# Designing a minibinder against a rubrerythrin diiron-binding domain protein

The target is a bacterial rubrerythrin diiron-binding domain-containing protein.

Target sequence: MDIYKYAMKMELDGRHFYLDLANKTNNKGIKNILNMMAESEAKHYNVILSMQRNDKTEYSTDTEVLTEVKNIFERMKEEKKELNVDVSQVEFYKNALEVENNSEKFYKERADEETDPHKKKILLMLAKEEKSHCILLENLVNLVSQPETWVENPEWYHVDEE

Starting binder sequence: MAEEPLSEEEWEELEDLAFEEGSDEEVAEQVVEALEELARDDPDARRVLAQFRKDIASGNGNIAFAVAGARKTGDGRLQRALLRVLKAQ

The predicted pose of the binder on its target:
Amino acid sequence: MDIYKYAMKMELDGRHFYLDLANKTNNKGIKNILNMMAESEAKHYNVILSMQRNDKTEYSTDTEVLTEVKNIFERMKEEKKELNVDVSQVEFYKNALEVENNSEKFYKERADEETDPHKKKILLMLAKEEKSHCILLENLVNLVSQPETWVENPEWYHVDEE
Amino acid sequence: MAEEPLSEEEWEELEDLAFEEGSDEEVAEQVVEALEELARDDPDARRVLAQFRKDIASGNGNIAFAVAGARKTGDGRLQRALLRVLKAQ
């Protein structure tokens, strides 16, 4: 299988998973986060397509989006007793976390193999953004699973940094 | 009126065609037109159309996004309409 086609299908599947889960989620904050994750996957798809076609390709981690997600999370943290979260969805978040971990590893491995410095940089930025998704999903799983004793991942405070 | 969902071979063909078209504006317009025709009495088409319009407005109007949405529905009428549009290219 073409490595670019594999990566694009991976991002397409991830995007659709987040959109589907967002539609099944009643909590407005979590819904917004899931839609933002779907949008991130769409940007990844487009970047990979551009790289495959040897078009002029640029990508940077969208720190403003990650900051907005971080702010949404902080507001939900302050409003714990008002959360209307379907705990049956925790397994879906855990599955997404595993997929994002695999995506990060995939992009790191492709970057290690890449000889074009520009493409290598883009692949490393994609890996970093998938890592940010992992950290975000870990916090989401913890929030939904244990809302009264939730403890943040220390890396969370840096998720929106370049 | 009810049509069978696409076979796995037909899905591979549809996905390959969508991949080849990327975000071509003329093809996206034809996809929108086909979805609009179905959306009058097909709730699945209505949902796929709504999302695809958002994708286009955001600059993310990849044909593959609409195709993936249609696959999730299991709606053969919708899936075959998309296949017809893309095969006509």

All structures and binding outcomes here are computed rather than measured, so they may be mistaken.

## The surface around the target's Leu12 and Tyr45

Problem: G22A, Q51N and A64L together: good idea or bad idea for predicted binding?

Solution: Bad idea; predicted binding drops sharply. In the parent, the best design so far, Gln51 rests against the target's Leu19, Gly22 grazes its Leu49 and Arg53, and Ala64 brushes its Leu12 and Tyr45. The variant cannot be placed reliably. Leucine may crowd the interface, or the loop may need glycine's flexibility, but no swap is isolated.

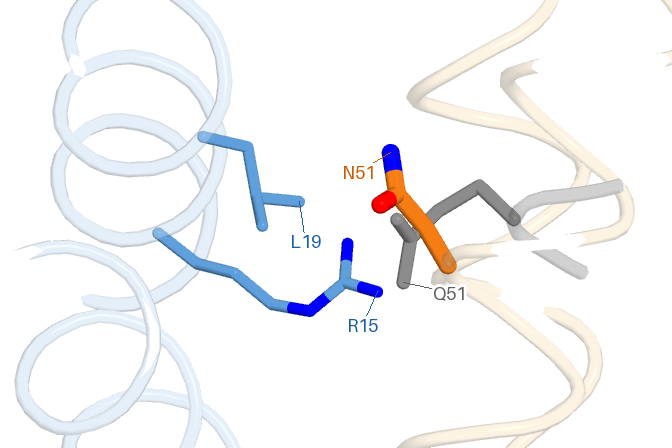
Q51N near the target's Arg15 and Leu19, with the old side chain gray, the new one orange and target residues blue. Only one of the repeated predictions is pictured each time, with dashes for its possible hydrogen bonds; the discussion ignores those that don't recur across predictions.

Problem: In the model, do F65L and A68V tighten or loosen the complex?

Solution: They loosen it greatly, leaving no dependable pose. On the parent's helix 4, Phe65 lies against the target's Leu12, Arg15, Ala42 and Tyr45, while Ala68 also meets Leu12. Leucine probably cannot cover what the flat ring covers, and branched valine may fit poorly nearby.

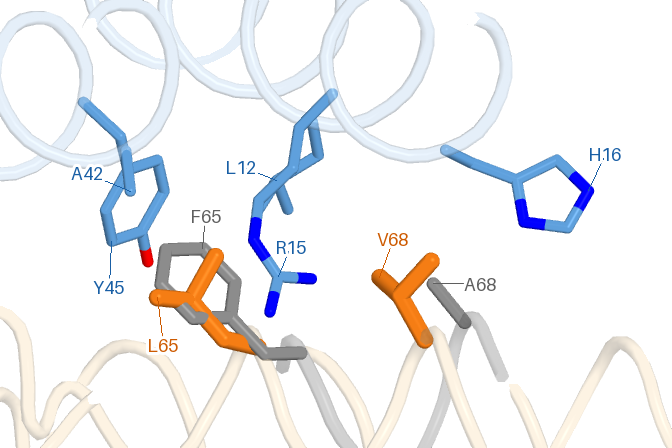
F65L and A68V with the target's Leu12, Arg15, His16, Ala42 and Tyr45.

Problem: Is N60S expected to hold the target more firmly than the parent does?

Solution: No, about as firmly, so the parent stays. In the binder's loop, Asn60 hydrogen-bonds to the target's Glu39 and Asn46 and touches its Ala42. Serine makes just a backbone hydrogen bond with Asn46, suggesting that the other contacts add little.

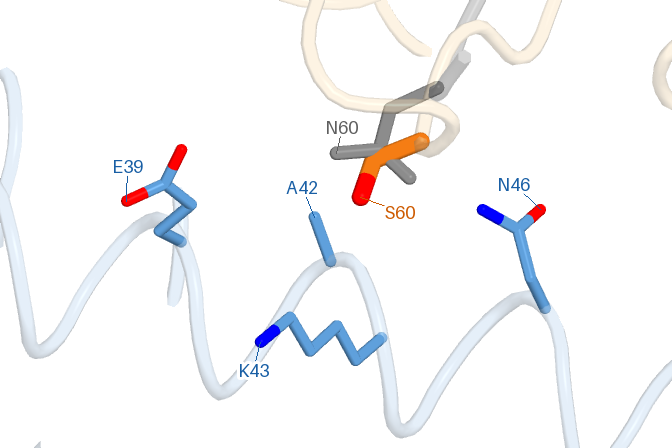
N60S with the target's Glu39, Ala42, Lys43 and Asn46.

Problem: Does the variant with E15V, E20R and A64L outperform the parent at predicted binding?

Solution: No, it underperforms badly, and its placement is uncertain. Valine cannot keep Glu15's salt bridge to the target's Lys9. Glu20 makes a backbone hydrogen bond with the target's Arg53, which an incoming arginine might repel. A64L is again a suspect, though never tested alone.

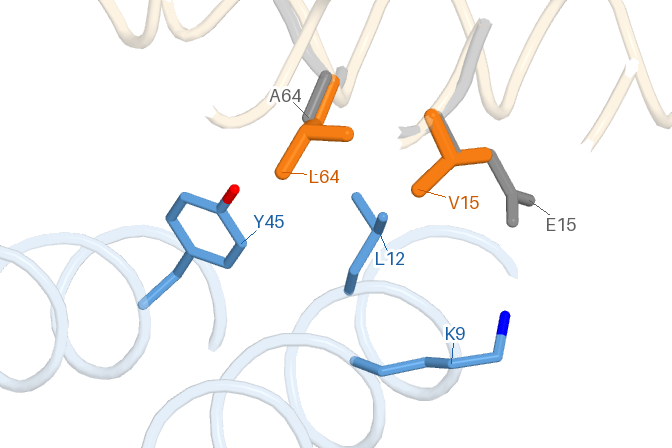
A64L and E15V laid onto the parent's pose, beside the target's Lys9, Leu12 and Tyr45.

Problem: Is the variant with N60A and F65Y predicted to improve on the parent?

Solution: No, it is a long step backward, with no convincing pose. Alanine cannot make Asn60's side-chain hydrogen bonds, but serine is tolerated there, so suspicion leans toward Tyr65. Its added hydroxyl may lack room or a partner in the largely nonpolar patch that Phe65 fills.

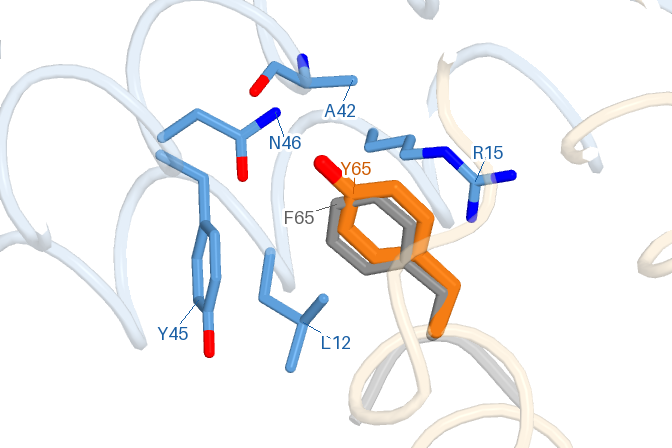
F65Y with the target's Leu12, Arg15, Ala42, Tyr45 and Asn46.

## Where helices 1 and 4 meet the target

Problem: Do E20A and A68S leave predicted affinity unchanged?

Solution: No, predicted affinity increases, and this variant becomes the parent. Ala20 keeps the backbone hydrogen bond with the target's Arg53, and Ser68 still touches its Leu12. Elsewhere, the binder's Glu12 gains a salt bridge to the target's Lys5, Phe19 gains a backbone hydrogen bond with its Arg53, and Ala64 settles against its Leu12. The benefit may come from a subtle reseating, for which neither swap alone can be credited.

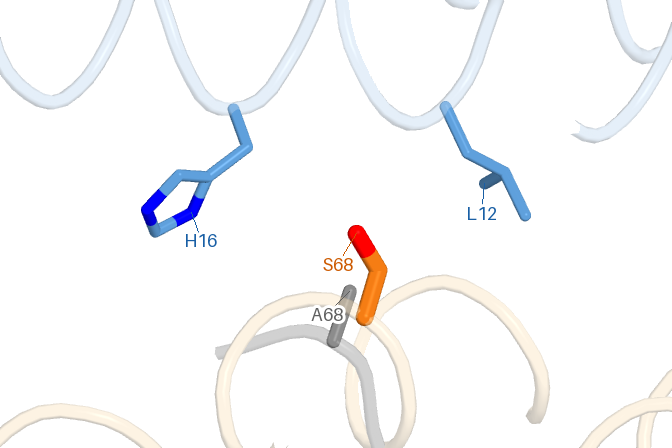
A68S with the target's Leu12 and His16.

Problem: What about F19D, E21Y and K72H: good idea or bad idea in the model?

Solution: Good idea; predicted affinity rises, and all three swaps carry forward. Phe19 lies against the target's Lys5, Met8, Lys9, Leu12 and Tyr45. Asp19 trades that packing for a hydrogen bond to Tyr45 and keeps the backbone bond with the target's Arg53, which Tyr21, like Glu21, only grazes. His72 retains lysine's contact with the target's His16 and adds packing and a hydrogen bond with its Asp13. These polar contacts may outweigh the lost packing and the loss of the binder's Glu12 salt bridge.

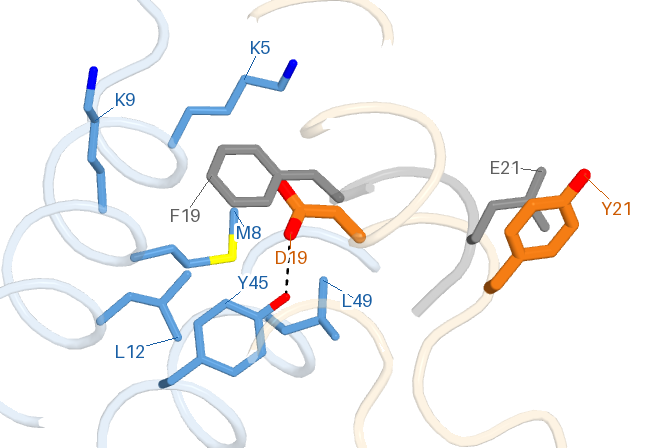
F19D and E21Y with the target's Lys5, Met8, Lys9, Leu12, Tyr45 and Leu49.

Problem: Do D19F and H72R tighten or loosen the modelled complex?

Solution: They loosen it considerably. Phe19 keeps the backbone bond and meets the target's Met8, Leu49 and Gln52, but loses the hydrogen bond to its Tyr45. Arg72 touches the target's His16 but not its Asp13, despite the complementary charge. Well-placed hydrogen bonds seem to matter more here than bulk, though either swap could be responsible.

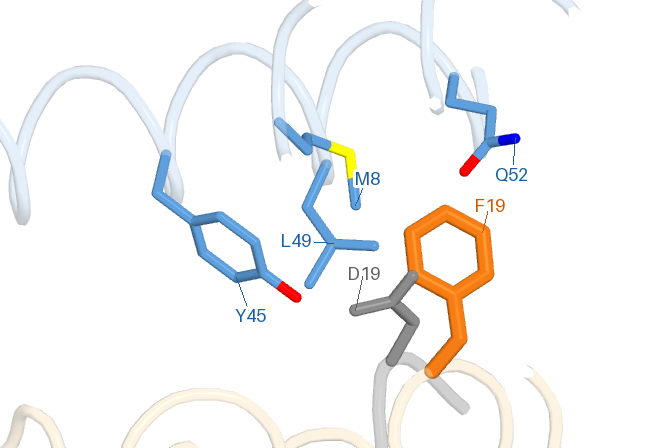
D19F with the target's Met8, Tyr45, Leu49 and Gln52.

## Behind the interface and along its rim

Problem: Is the target predicted to be held more firmly after R53L in the binder?

Solution: Yes, more firmly, and this variant becomes the parent. Neither arginine nor leucine at this helix 3 position makes a lasting contact with the target, so contacts do not explain the gain. Leucine might stabilize the binder's own fold.

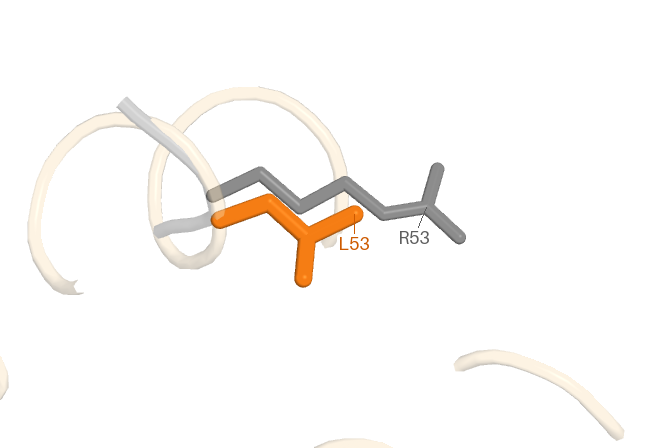
The binder's R53L, with no target residue close enough to draw.

Problem: Does the variant with R40E and I56R outperform the parent in computed binding?

Solution: No, it falls far short. Neither position, on helices 2 and 3, engages the target steadily before or after. The binder's Asn60 gains a backbone hydrogen bond with the target's Asn46, while Glu15 loses its salt bridge to the target's Lys9. The swaps may act indirectly, by disturbing the binder's helices.

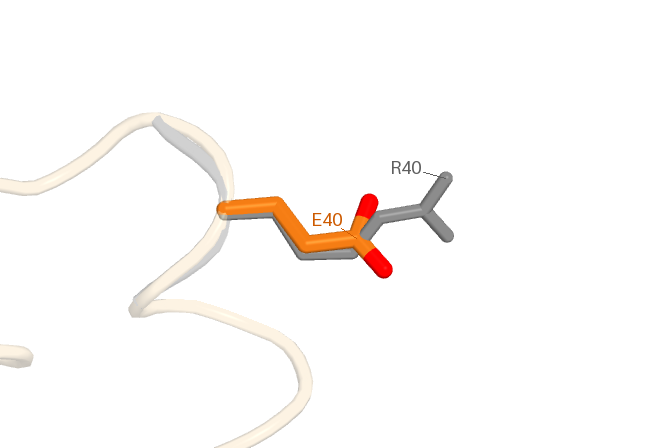
R40E, with the parent laid onto the variant's pose and no target residue close enough to draw.

Problem: Are D19Q and A64P together a predicted improvement?

Solution: No, they are a large step backward. Gln19 touches the target's Met8 but loses both of Asp19's hydrogen bonds. Pro64 keeps alanine's contact with the target's Tyr45 but not with its Leu12. The binder's Ala20 also loses its backbone bond, and Asn62 its packing against Tyr45. Proline, which lacks a backbone NH, may distort helix 4, and glutamine may be too long to replace aspartate.

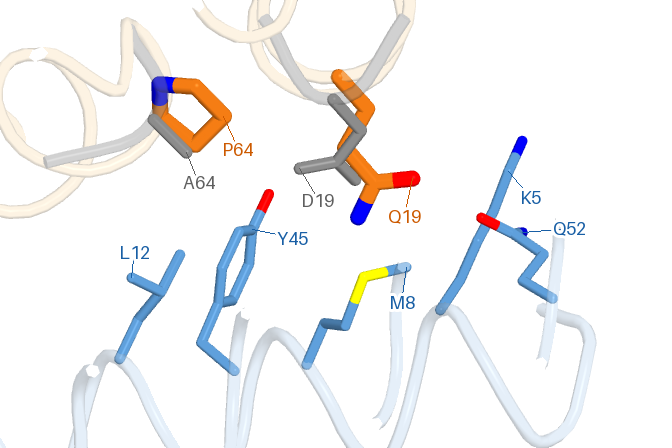
D19Q and A64P with the target's Lys5, Met8, Leu12, Tyr45 and Gln52.

Problem: Do R40E and I56R, joined by L78I, leave predicted affinity intact?

Solution: No, it drops steeply. None of these positions holds a steady target contact with either residue. The binder's Asn60 gains contact with the target's Lys43 and a backbone bond with its Asn46, but Glu15 again loses the target's Lys9. L78I, on helix 5, does not rescue the pair.

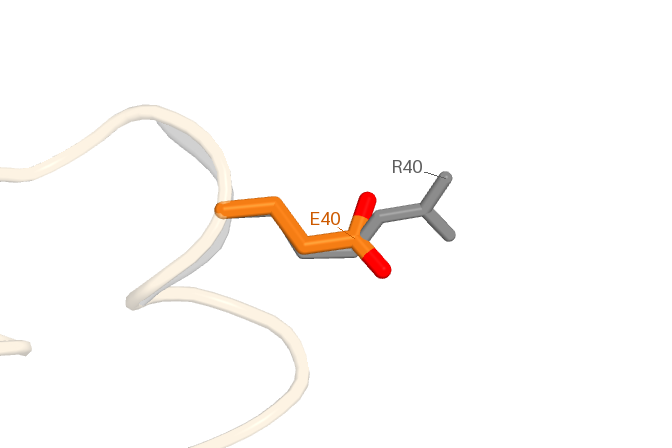
R40E, shown by laying the parent onto this variant's pose, with no target residue within drawing range.

Problem: V31I, S58R and L78I: good idea or bad idea for modelled binding?

Solution: Bad idea; predicted binding drops. Ser58 has no steady target contact, whereas Arg58 forms a salt bridge with the target's Glu39. The binder's Asp19 also gains contact with the target's Met8, and Asn60 a hydrogen bond to its Asn46. These gains do not explain the decline. Positions 31 and 78 stay off the interface, where isoleucine might upset internal packing.

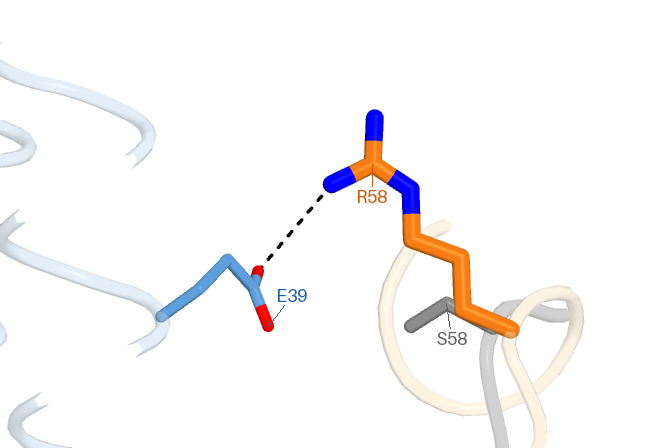
S58R with the target's Glu39.

## The polar contacts around the central patch

Problem: In the model, do D19E and R71Q tighten or loosen the complex?

Solution: They loosen it. Gln71 replaces a positive charge near the target's Lys9 with a hydrogen bond to it, which looks favorable. Glu19 keeps the backbone bond, forms a salt bridge with the target's Lys5 and hydrogen-bonds to its Gln52, but gives up Tyr45. The extra methylene may carry the carboxylate past its most useful partner, though neither swap is isolated.

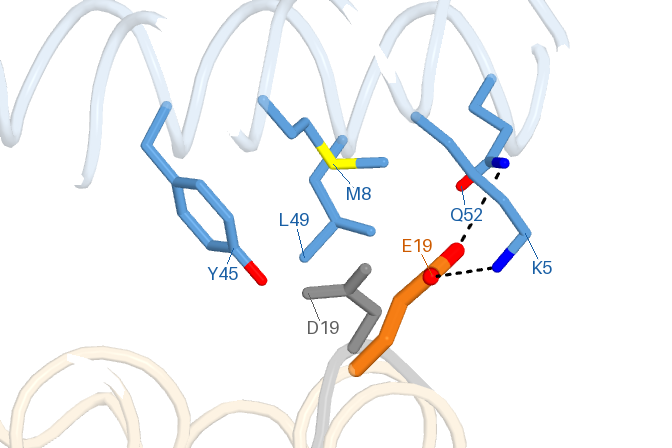
D19E with the target's Lys5, Met8, Tyr45, Leu49 and Gln52.

Problem: Would you expect D55E and N62V to leave the target bound more firmly?

Solution: No, the prediction is less firmly. Glu55 preserves aspartate's salt bridge with the target's Arg15. Val62 still rests on the target's Tyr45, as Asp19 now does too, but cannot make Asn62's hydrogen bond to the target's Asn46. That missing bond is a plausible cause.

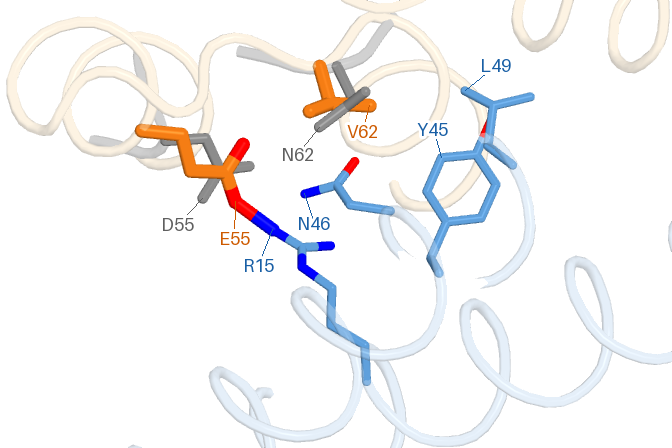
N62V and D55E with the target's Arg15, Tyr45, Asn46 and Leu49.

## The whole interface

The best design carries F19D, E20A, E21Y, R53L, A68S and K72H, and is predicted to bind far better than the start, in a confidently modelled pose.

Final binder sequence: MAEEPLSEEEWEELEDLADAYGSDEEVAEQVVEALEELARDDPDARRVLAQFLKDIASGNGNIAFAVSGARHTGDGRLQRALLRVLKAQ

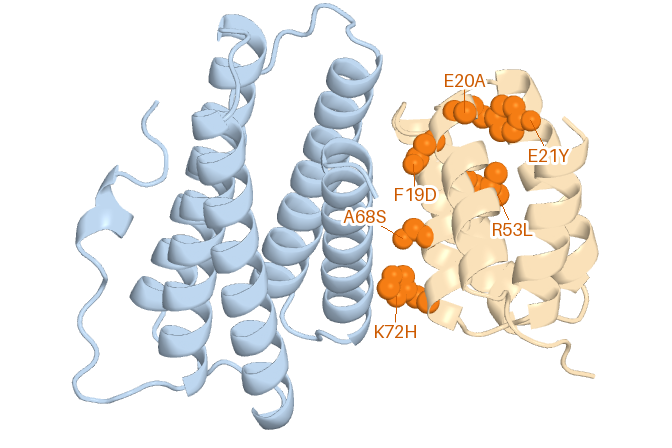
The final complex, with the target pale blue, the binder pale orange and side chains that differ from the start as orange spheres.

The predictions favor a nonpolar center, with the binder's Phe65 covering the target's Leu12, Arg15, Ala42 and Tyr45 and a small Ala64 alongside. Around it, the binder's acidic Glu15, Asp16 and Asp55 pair with the target's Lys9, Lys5 and Arg15, respectively. Short polar side chains, Asp19 and Asn62, hydrogen-bond to the target's Tyr45 and Asn46, while positions 19 and 20 make backbone bonds with its Arg53. Gln51 rests on the target's Leu19 and His72 on its His16, although the bond to its Asp13 does not persist in the final model.

The predictions disfavor variants that replace Phe65, put leucine or proline at 64, enlarge Asp19, make position 62 nonpolar, or combine R40E with I56R. Each of these cautions comes from swaps made in combination, so the share of any single swap remains uncertain.